# Fitting a nanobody to the helices of PatD

A phenylalanine sits on a helical face of PatD, the heterocyst frequency control protein of *Spirulina subsalsa*, with leucines and several arginines around it. Here a 119-residue nanobody is edited against that face. All structures and binding effects below are inferred by computation; none is observed in an experiment.

Target sequence: MSSSPYRDGSEQFLKALITLKESIELTDPDFKQVHLHYHQLQTIVQENLSLEKLEAENLAIAPRQQSLLTEIHRTLRLLQTDVLFLQASRQKATFSQRLVLCRQRIDQLQQFCQQFLNSSP

Starting nanobody: QVQLVESGGGLVQAGGSLRLSCTASGRIIRIDAWAWFRQAPGKEREFLATVQWDDSSKYYMDSVKGRFTISRDKGKNTVYLQMDSLKPEDTAVYYCTAASNDEDAEIYWGQGTQVTVSS

Modelled complex:
Amino acid sequence: MSSSPYRDGSEQFLKALITLKESIELTDPDFKQVHLHYHQLQTIVQENLSLEKLEAENLAIAPRQQSLLTEIHRTLRLLQTDVLFLQASRQKATFSQRLVLCRQRIDQLQQFCQQFLNSSP
Amino acid sequence: QVQLVESGGGLVQAGGSLRLSCTASGRIIRIDAWAWFRQAPGKEREFLATVQWDDSSKYYMDSVKGRFTISRDKGKNTVYLQMDSLKPEDTAVYYCTAASNDEDAEIYWGQGTQVTVSS
């Protein structure tokens, strides 16, 4: 009764963000696994946190919630290319700076998702 | 096949400017981000700057921030790197890259263009 479909999907997404964050922070990341974790994020969003999915389930989505979904989708798309360029960075200092950007994207996604949960009716 | 061709490299004195350009040709793909890398003699390849599909999401490494500007021409599949206040330390081969977020997320690389900054 107290659980809703987007709450469960949001909590799955938050957990998957932690997994991705941990994977890129390893001393020598396995980028095959990093991309797998990224793909898991895409799947969770497509199945649980898209406007199409929520409308198909007859859930009323407020304008602020719609804006937060848009930001989640946008930031996730940016993160994919940021991860690709992180993988391509070979110098330690360059890699470290790119890693900061990827962490900032993940932190932004966590914040948007928490705000989405908090603005639920 | 996607081919990236860089141009605009050359010899310039310290304090000078160069504008690099890079055009994608061949099989048409969706390009979600462009980036520039460089490789100085005896060093590993270094990321410099990126511009994303939305043209407002740009990022620069601290070593070039304020001196280099990345931009792109949406209609021509072309990315630019405006390099101002050049230093001898900027001497390197500069590589254009393009990232596609299609099903098989990939980075495409150019062959590189030499930039030499003399004191």

Residues are numbered sequentially along each chain, without an antibody numbering scheme. The phenylalanine is PatD's Phe85, initially surrounded by side chains from the nanobody's framework and all three CDR loops. Every round modifies the running best, beginning with this starting design.

## Round 1: Q52Y

The Q52Y variant is predicted to bind more strongly than the starting design. In CDR2, Gln52 lies against PatD's Leu78 and hydrogen-bonds to its Thr81 and Asp82. Tyrosine gives up the Thr81 bond, keeps the other contacts and also packs against Asp82. A broad ring tipped with a hydroxyl plausibly suits this partly greasy, partly polar patch. Q52Y is carried forward.

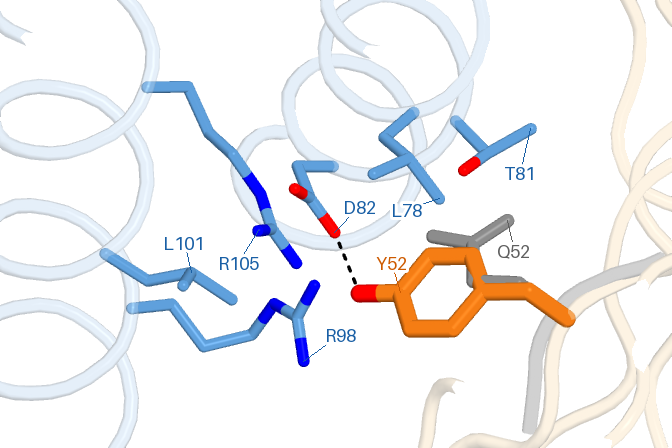
Q52Y beside PatD's Leu78, Thr81 and Asp82, with the old side chain in gray, the new one in orange and target residues in blue. The close-ups each come from a single predicted structure, whose polar contacts are dashed; the text goes by what most predictions agree on, which may be fewer bonds.

## Round 2: D32Y

D32Y is a predicted setback. Asp32, in CDR1, forms a salt bridge with the target's Arg77. Tyrosine still rests against that arginine but offers no opposite charge, which probably explains the loss. Asp32 stays.

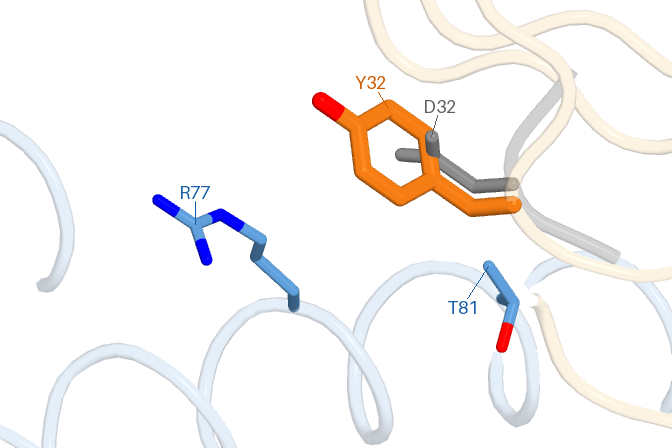
D32Y with the target's Arg77 and Thr81.

## Round 3: A33S

The prediction classes A33S as affinity-neutral. Ala33, also in CDR1, touches PatD's Thr81 and Phe85. Serine adds a hydrogen bond to Thr81 but loses the Phe85 contact, apparently an even trade. The running best is unchanged.

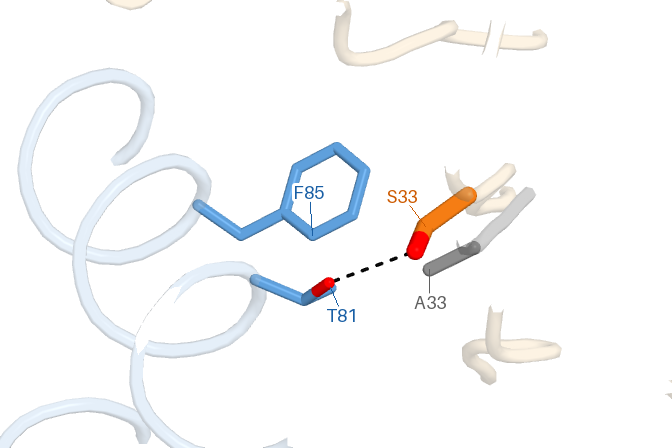
A33S with the target's Thr81 and Phe85.

## Round 4: T50Y

With T50Y, modelled binding is weaker than in the running best. Thr50, in CDR2, sits against the target's Phe85 and hydrogen-bonds to its Arg98. The much larger tyrosine leans on PatD's Arg98 and Leu101 instead. Despite new contacts elsewhere, giving up both of threonine's roles seems costly, and Thr50 is kept.

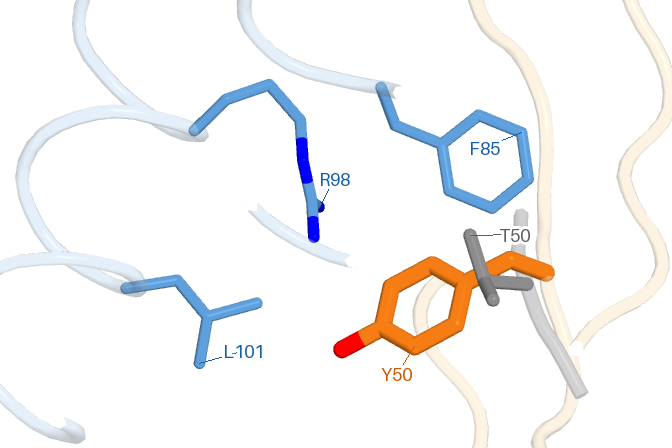
T50Y among the target's Phe85, Arg98 and Leu101.

## Round 5: T50N, Y52L and T97P

Together, T50N, Y52L and T97P are a large predicted setback. No reliable bound arrangement emerges, so there are no new contacts to read. Leucine cannot reproduce Tyr52's hydrogen bond to the target's Asp82, asparagine lacks Thr50's methyl group, and proline may strain the base of CDR3, where Thr97 only grazes PatD's Phe85. Any of these could contribute, and all are dropped.

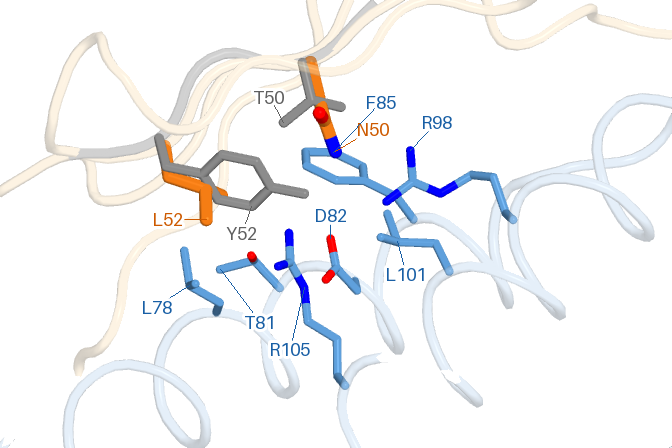
Y52L and T50N laid onto the earlier design's pose, near the target's Leu78, Asp82, Phe85 and Arg98.

## Round 6: A35G, Y52H and S57M

The combination of A35G, Y52H and S57M is computed to reduce affinity sharply. In CDR1, glycine all but loses Ala35's contact with PatD's Phe85. In CDR2, His52 stays on the target's Leu78 but bonds to Thr81 instead of Asp82, while Met57 exchanges serine's hydrogen bond to PatD's Arg74 for contact with its Arg105. The blame cannot be divided, and none is kept.

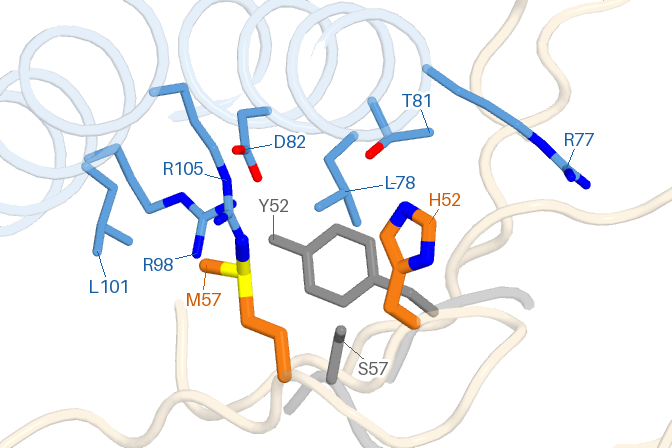
Y52H and S57M with the target's Leu78, Thr81, Asp82 and Arg105.

## Round 7: R30G

The R30G variant is expected to bind about as strongly as the running best. Arg30, in CDR1, places a positive charge near the target's Arg77, whereas glycine makes no lasting contact. Any repulsion may be mild, or its relief may be offset by the loss of a hydrogen bond from the nanobody's Asn101 to PatD's Gln80. Arg30 remains.

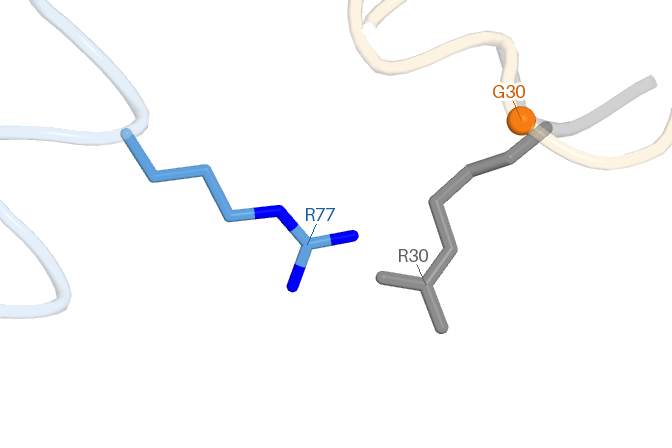
R30G near the target's Arg77.

## Round 8: Y52R

Y52R is a major setback in the prediction, which no longer settles on a convincing complex. Arginine could in principle pair with PatD's Asp82, but it removes the ring lying on the target's Leu78 and brings positive charge to an arginine-rich surface. Either could be responsible. Tyr52 stays.

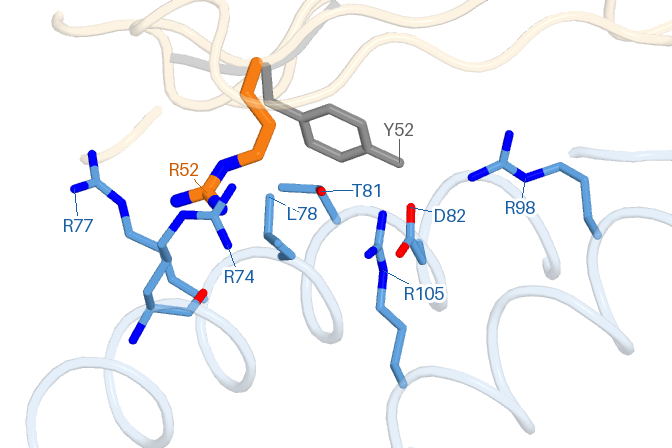
Y52R laid onto the earlier design's pose, among the target's Leu78, Asp82, Arg74, Arg77, Arg98 and Arg105.

## Round 9: T50E and D54Y

The pair T50E and D54Y is modelled as affinity-neutral. Glu50 keeps the contact with PatD's Phe85 and forms a salt bridge with its Arg98, but sits near the target's negatively charged Asp82. Further along CDR2, Tyr54 rests on PatD's Arg74, and the nanobody's Asp55 takes over the salt bridge that Asp54 made there. Gains and losses may cancel; neither substitution is adopted.

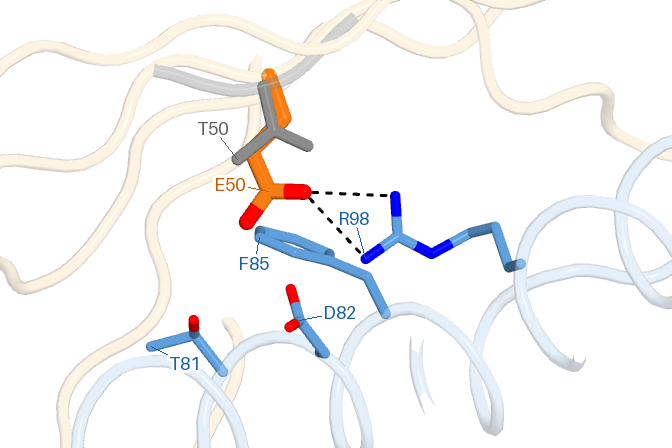
T50E with the target's Asp82, Phe85 and Arg98.

## Round 10: Y52R and D54G

With Y52R and D54G, predicted binding is far weaker than in the running best. Again no dependable complex emerges. Glycine removes the charge that pairs with PatD's Arg74, but Y52R alone already produces a large drop, so this says little about position 54. Both are discarded.

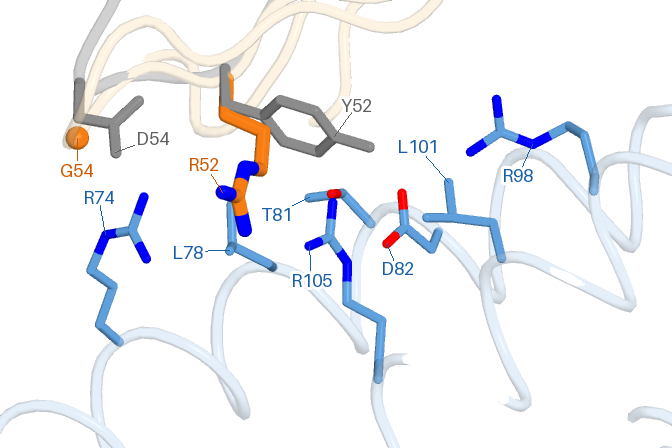
Y52R and D54G laid onto the earlier design's pose, near the target's Arg74, Leu78 and Asp82.

## Round 11: Y59I

Y59I is predicted to be a neutral change. Tyr59, in CDR2, hydrogen-bonds to the side chain and backbone of PatD's Gln97 and packs against that residue and the target's Leu101. Isoleucine retains only the Leu101 contact. New bonds elsewhere, including one from the nanobody's Tyr52 to PatD's Arg98, may compensate. The running best keeps Tyr59.

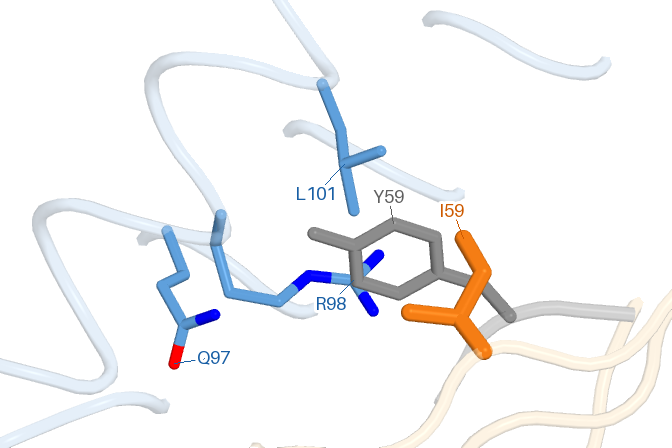
Y59I with the target's Gln97, Arg98 and Leu101.

## Round 12: T50S

The calculation classes T50S as affinity-reducing. Like threonine, serine touches the target's Phe85 and hydrogen-bonds to its Arg98, so these contacts do not explain the result. The missing methyl group may loosen the fit, and some contacts shift elsewhere. Thr50 stays.

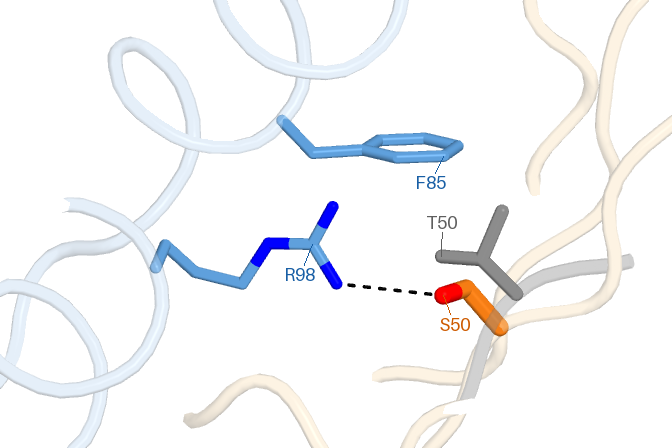
T50S with the target's Phe85 and Arg98.

## Round 13: N101L and I107V

The variant with N101L and I107V has about the same predicted affinity as the running best. In CDR3, leucine trades Asn101's hydrogen bond to PatD's Gln80 for packing against its Gln80, Thr81 and Leu84. Val107 keeps isoleucine's contacts with the target's Leu84 and Phe85 and adds Ala88. Framework contacts with PatD's Gln91 fall away, perhaps offsetting the extra packing. The pair is not carried forward.

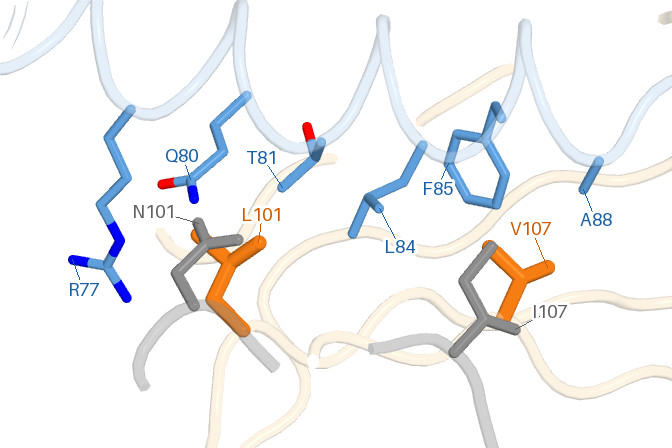
N101L and I107V along the target's Gln80, Thr81, Leu84, Phe85 and Ala88.

## Round 14: E103G and I107L

Together, these CDR3 substitutions, E103G and I107L, are a predicted improvement. Position 103 has no stable target contact before or after, and Leu107 meets PatD's Leu84 and Phe85 just as isoleucine does, so the contacts leave the gain unexplained. Leucine may fit that hydrophobic patch better, or glycine may relax the loop. Both join the running best.

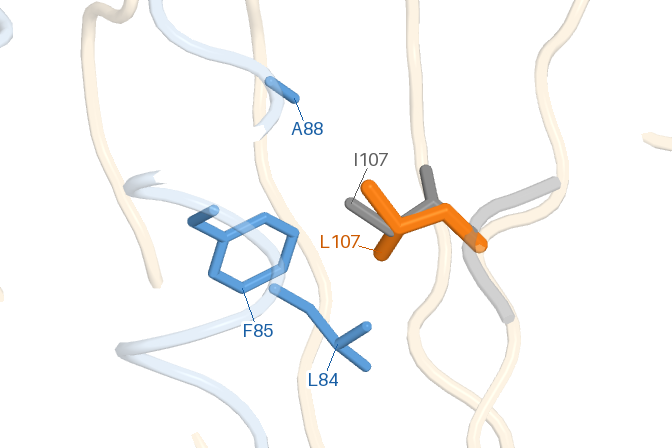
I107L with the target's Leu84, Phe85 and Ala88.

## Round 15: W34M, N101L and E106K

The trio W34M, N101L and E106K is computed to enhance affinity. The nanobody's Leu101 replaces a hydrogen bond to PatD's Gln80 with packing against its Arg77 and Gln80, and neighboring Asp102 gains a salt bridge to that arginine. In CDR1, Met34 loses tryptophan's faint contact with the target's Phe85, while position 106 in CDR3 only brushes PatD's Leu84 either way.

The added salt bridge is a plausible contributor. However, N101L was also part of a neutral pair, and no substitution here is tested alone. All three are carried forward.

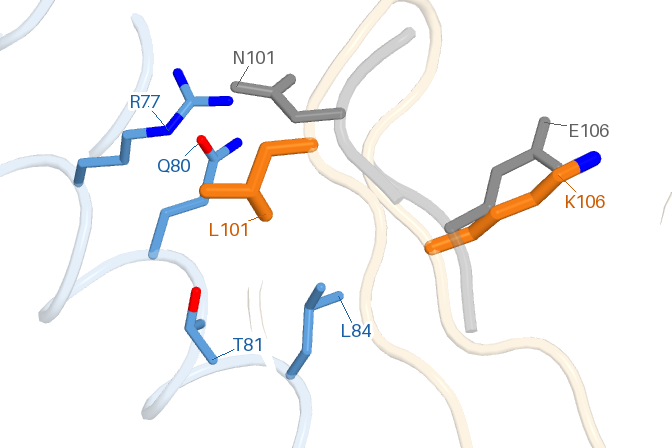
N101L and E106K with the target's Arg77, Gln80, Thr81 and Leu84.

## Round 16: Y52D and K106V

With Y52D and K106V, modelled binding is much weaker than in the running best. Asp52 gains a salt bridge to PatD's Arg77 and still touches its Leu78, but loses tyrosine's contacts with the target's Thr81 and Asp82. Val106, like lysine, hardly reaches PatD's Leu84. Position 52 is the likelier cause, given the effect of Y52R, though it is not isolated here. Neither is kept.

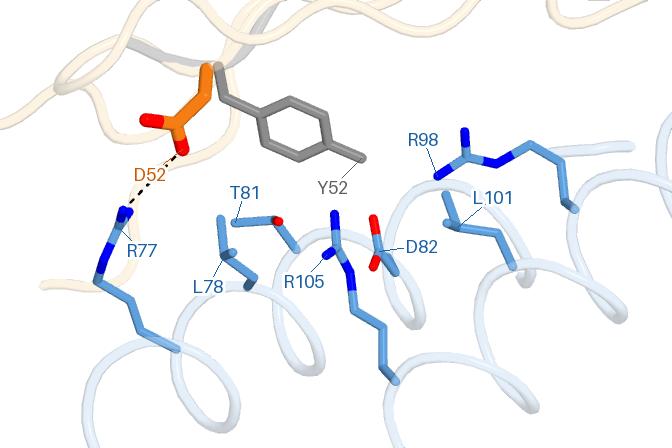
Y52D among the target's Arg77, Leu78, Thr81 and Asp82.

## What PatD asks of a binder

The best design comes from round 15 and carries W34M, Q52Y, N101L, E103G, E106K and I107L. It is predicted to bind far better than the start, with a confidently modelled interface.

Final nanobody: QVQLVESGGGLVQAGGSLRLSCTASGRIIRIDAMAWFRQAPGKEREFLATVYWDDSSKYYMDSVKGRFTISRDKGKNTVYLQMDSLKPEDTAVYYCTAASLDGDAKLYWGQGTQVTVSS

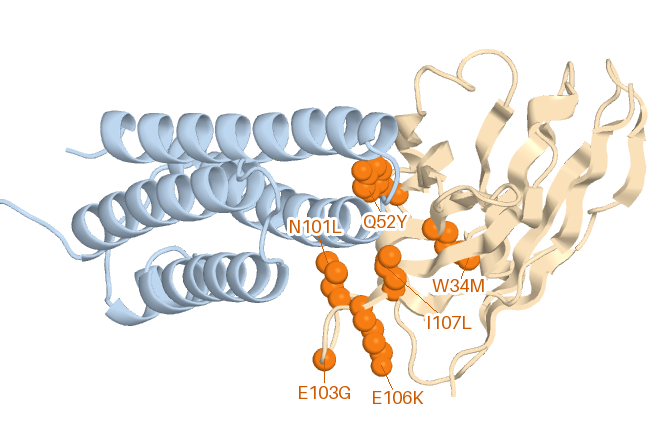
The final complex, with PatD in pale blue, the nanobody in pale orange and side chains that differ from the start as orange spheres.

The predictions favor a largely nonpolar cradle for PatD's Phe85, built from the nanobody's Ala33, Ala35, Phe37, Thr50, Ala99 and Leu107. Beside it, they favor tyrosine at 52, covering the target's Leu78 and bonding to its Asp82, and threonine at 50, bonding to its Arg98. PatD's Arg77 is best met with negative charge, supplied by the nanobody's Asp32 and Asp102. The nanobody's framework residues 44 to 46 hold the target loop around Gln91, though no substitution tests them.

Leucines at nanobody positions 101 and 107 are favored only as parts of combinations, while positions 30, 33 and 59 tolerate the replacements tried. The predictions argue against removing the charge at 32, putting serine or a bulky ring at 50, and above all giving up Tyr52, especially for arginine.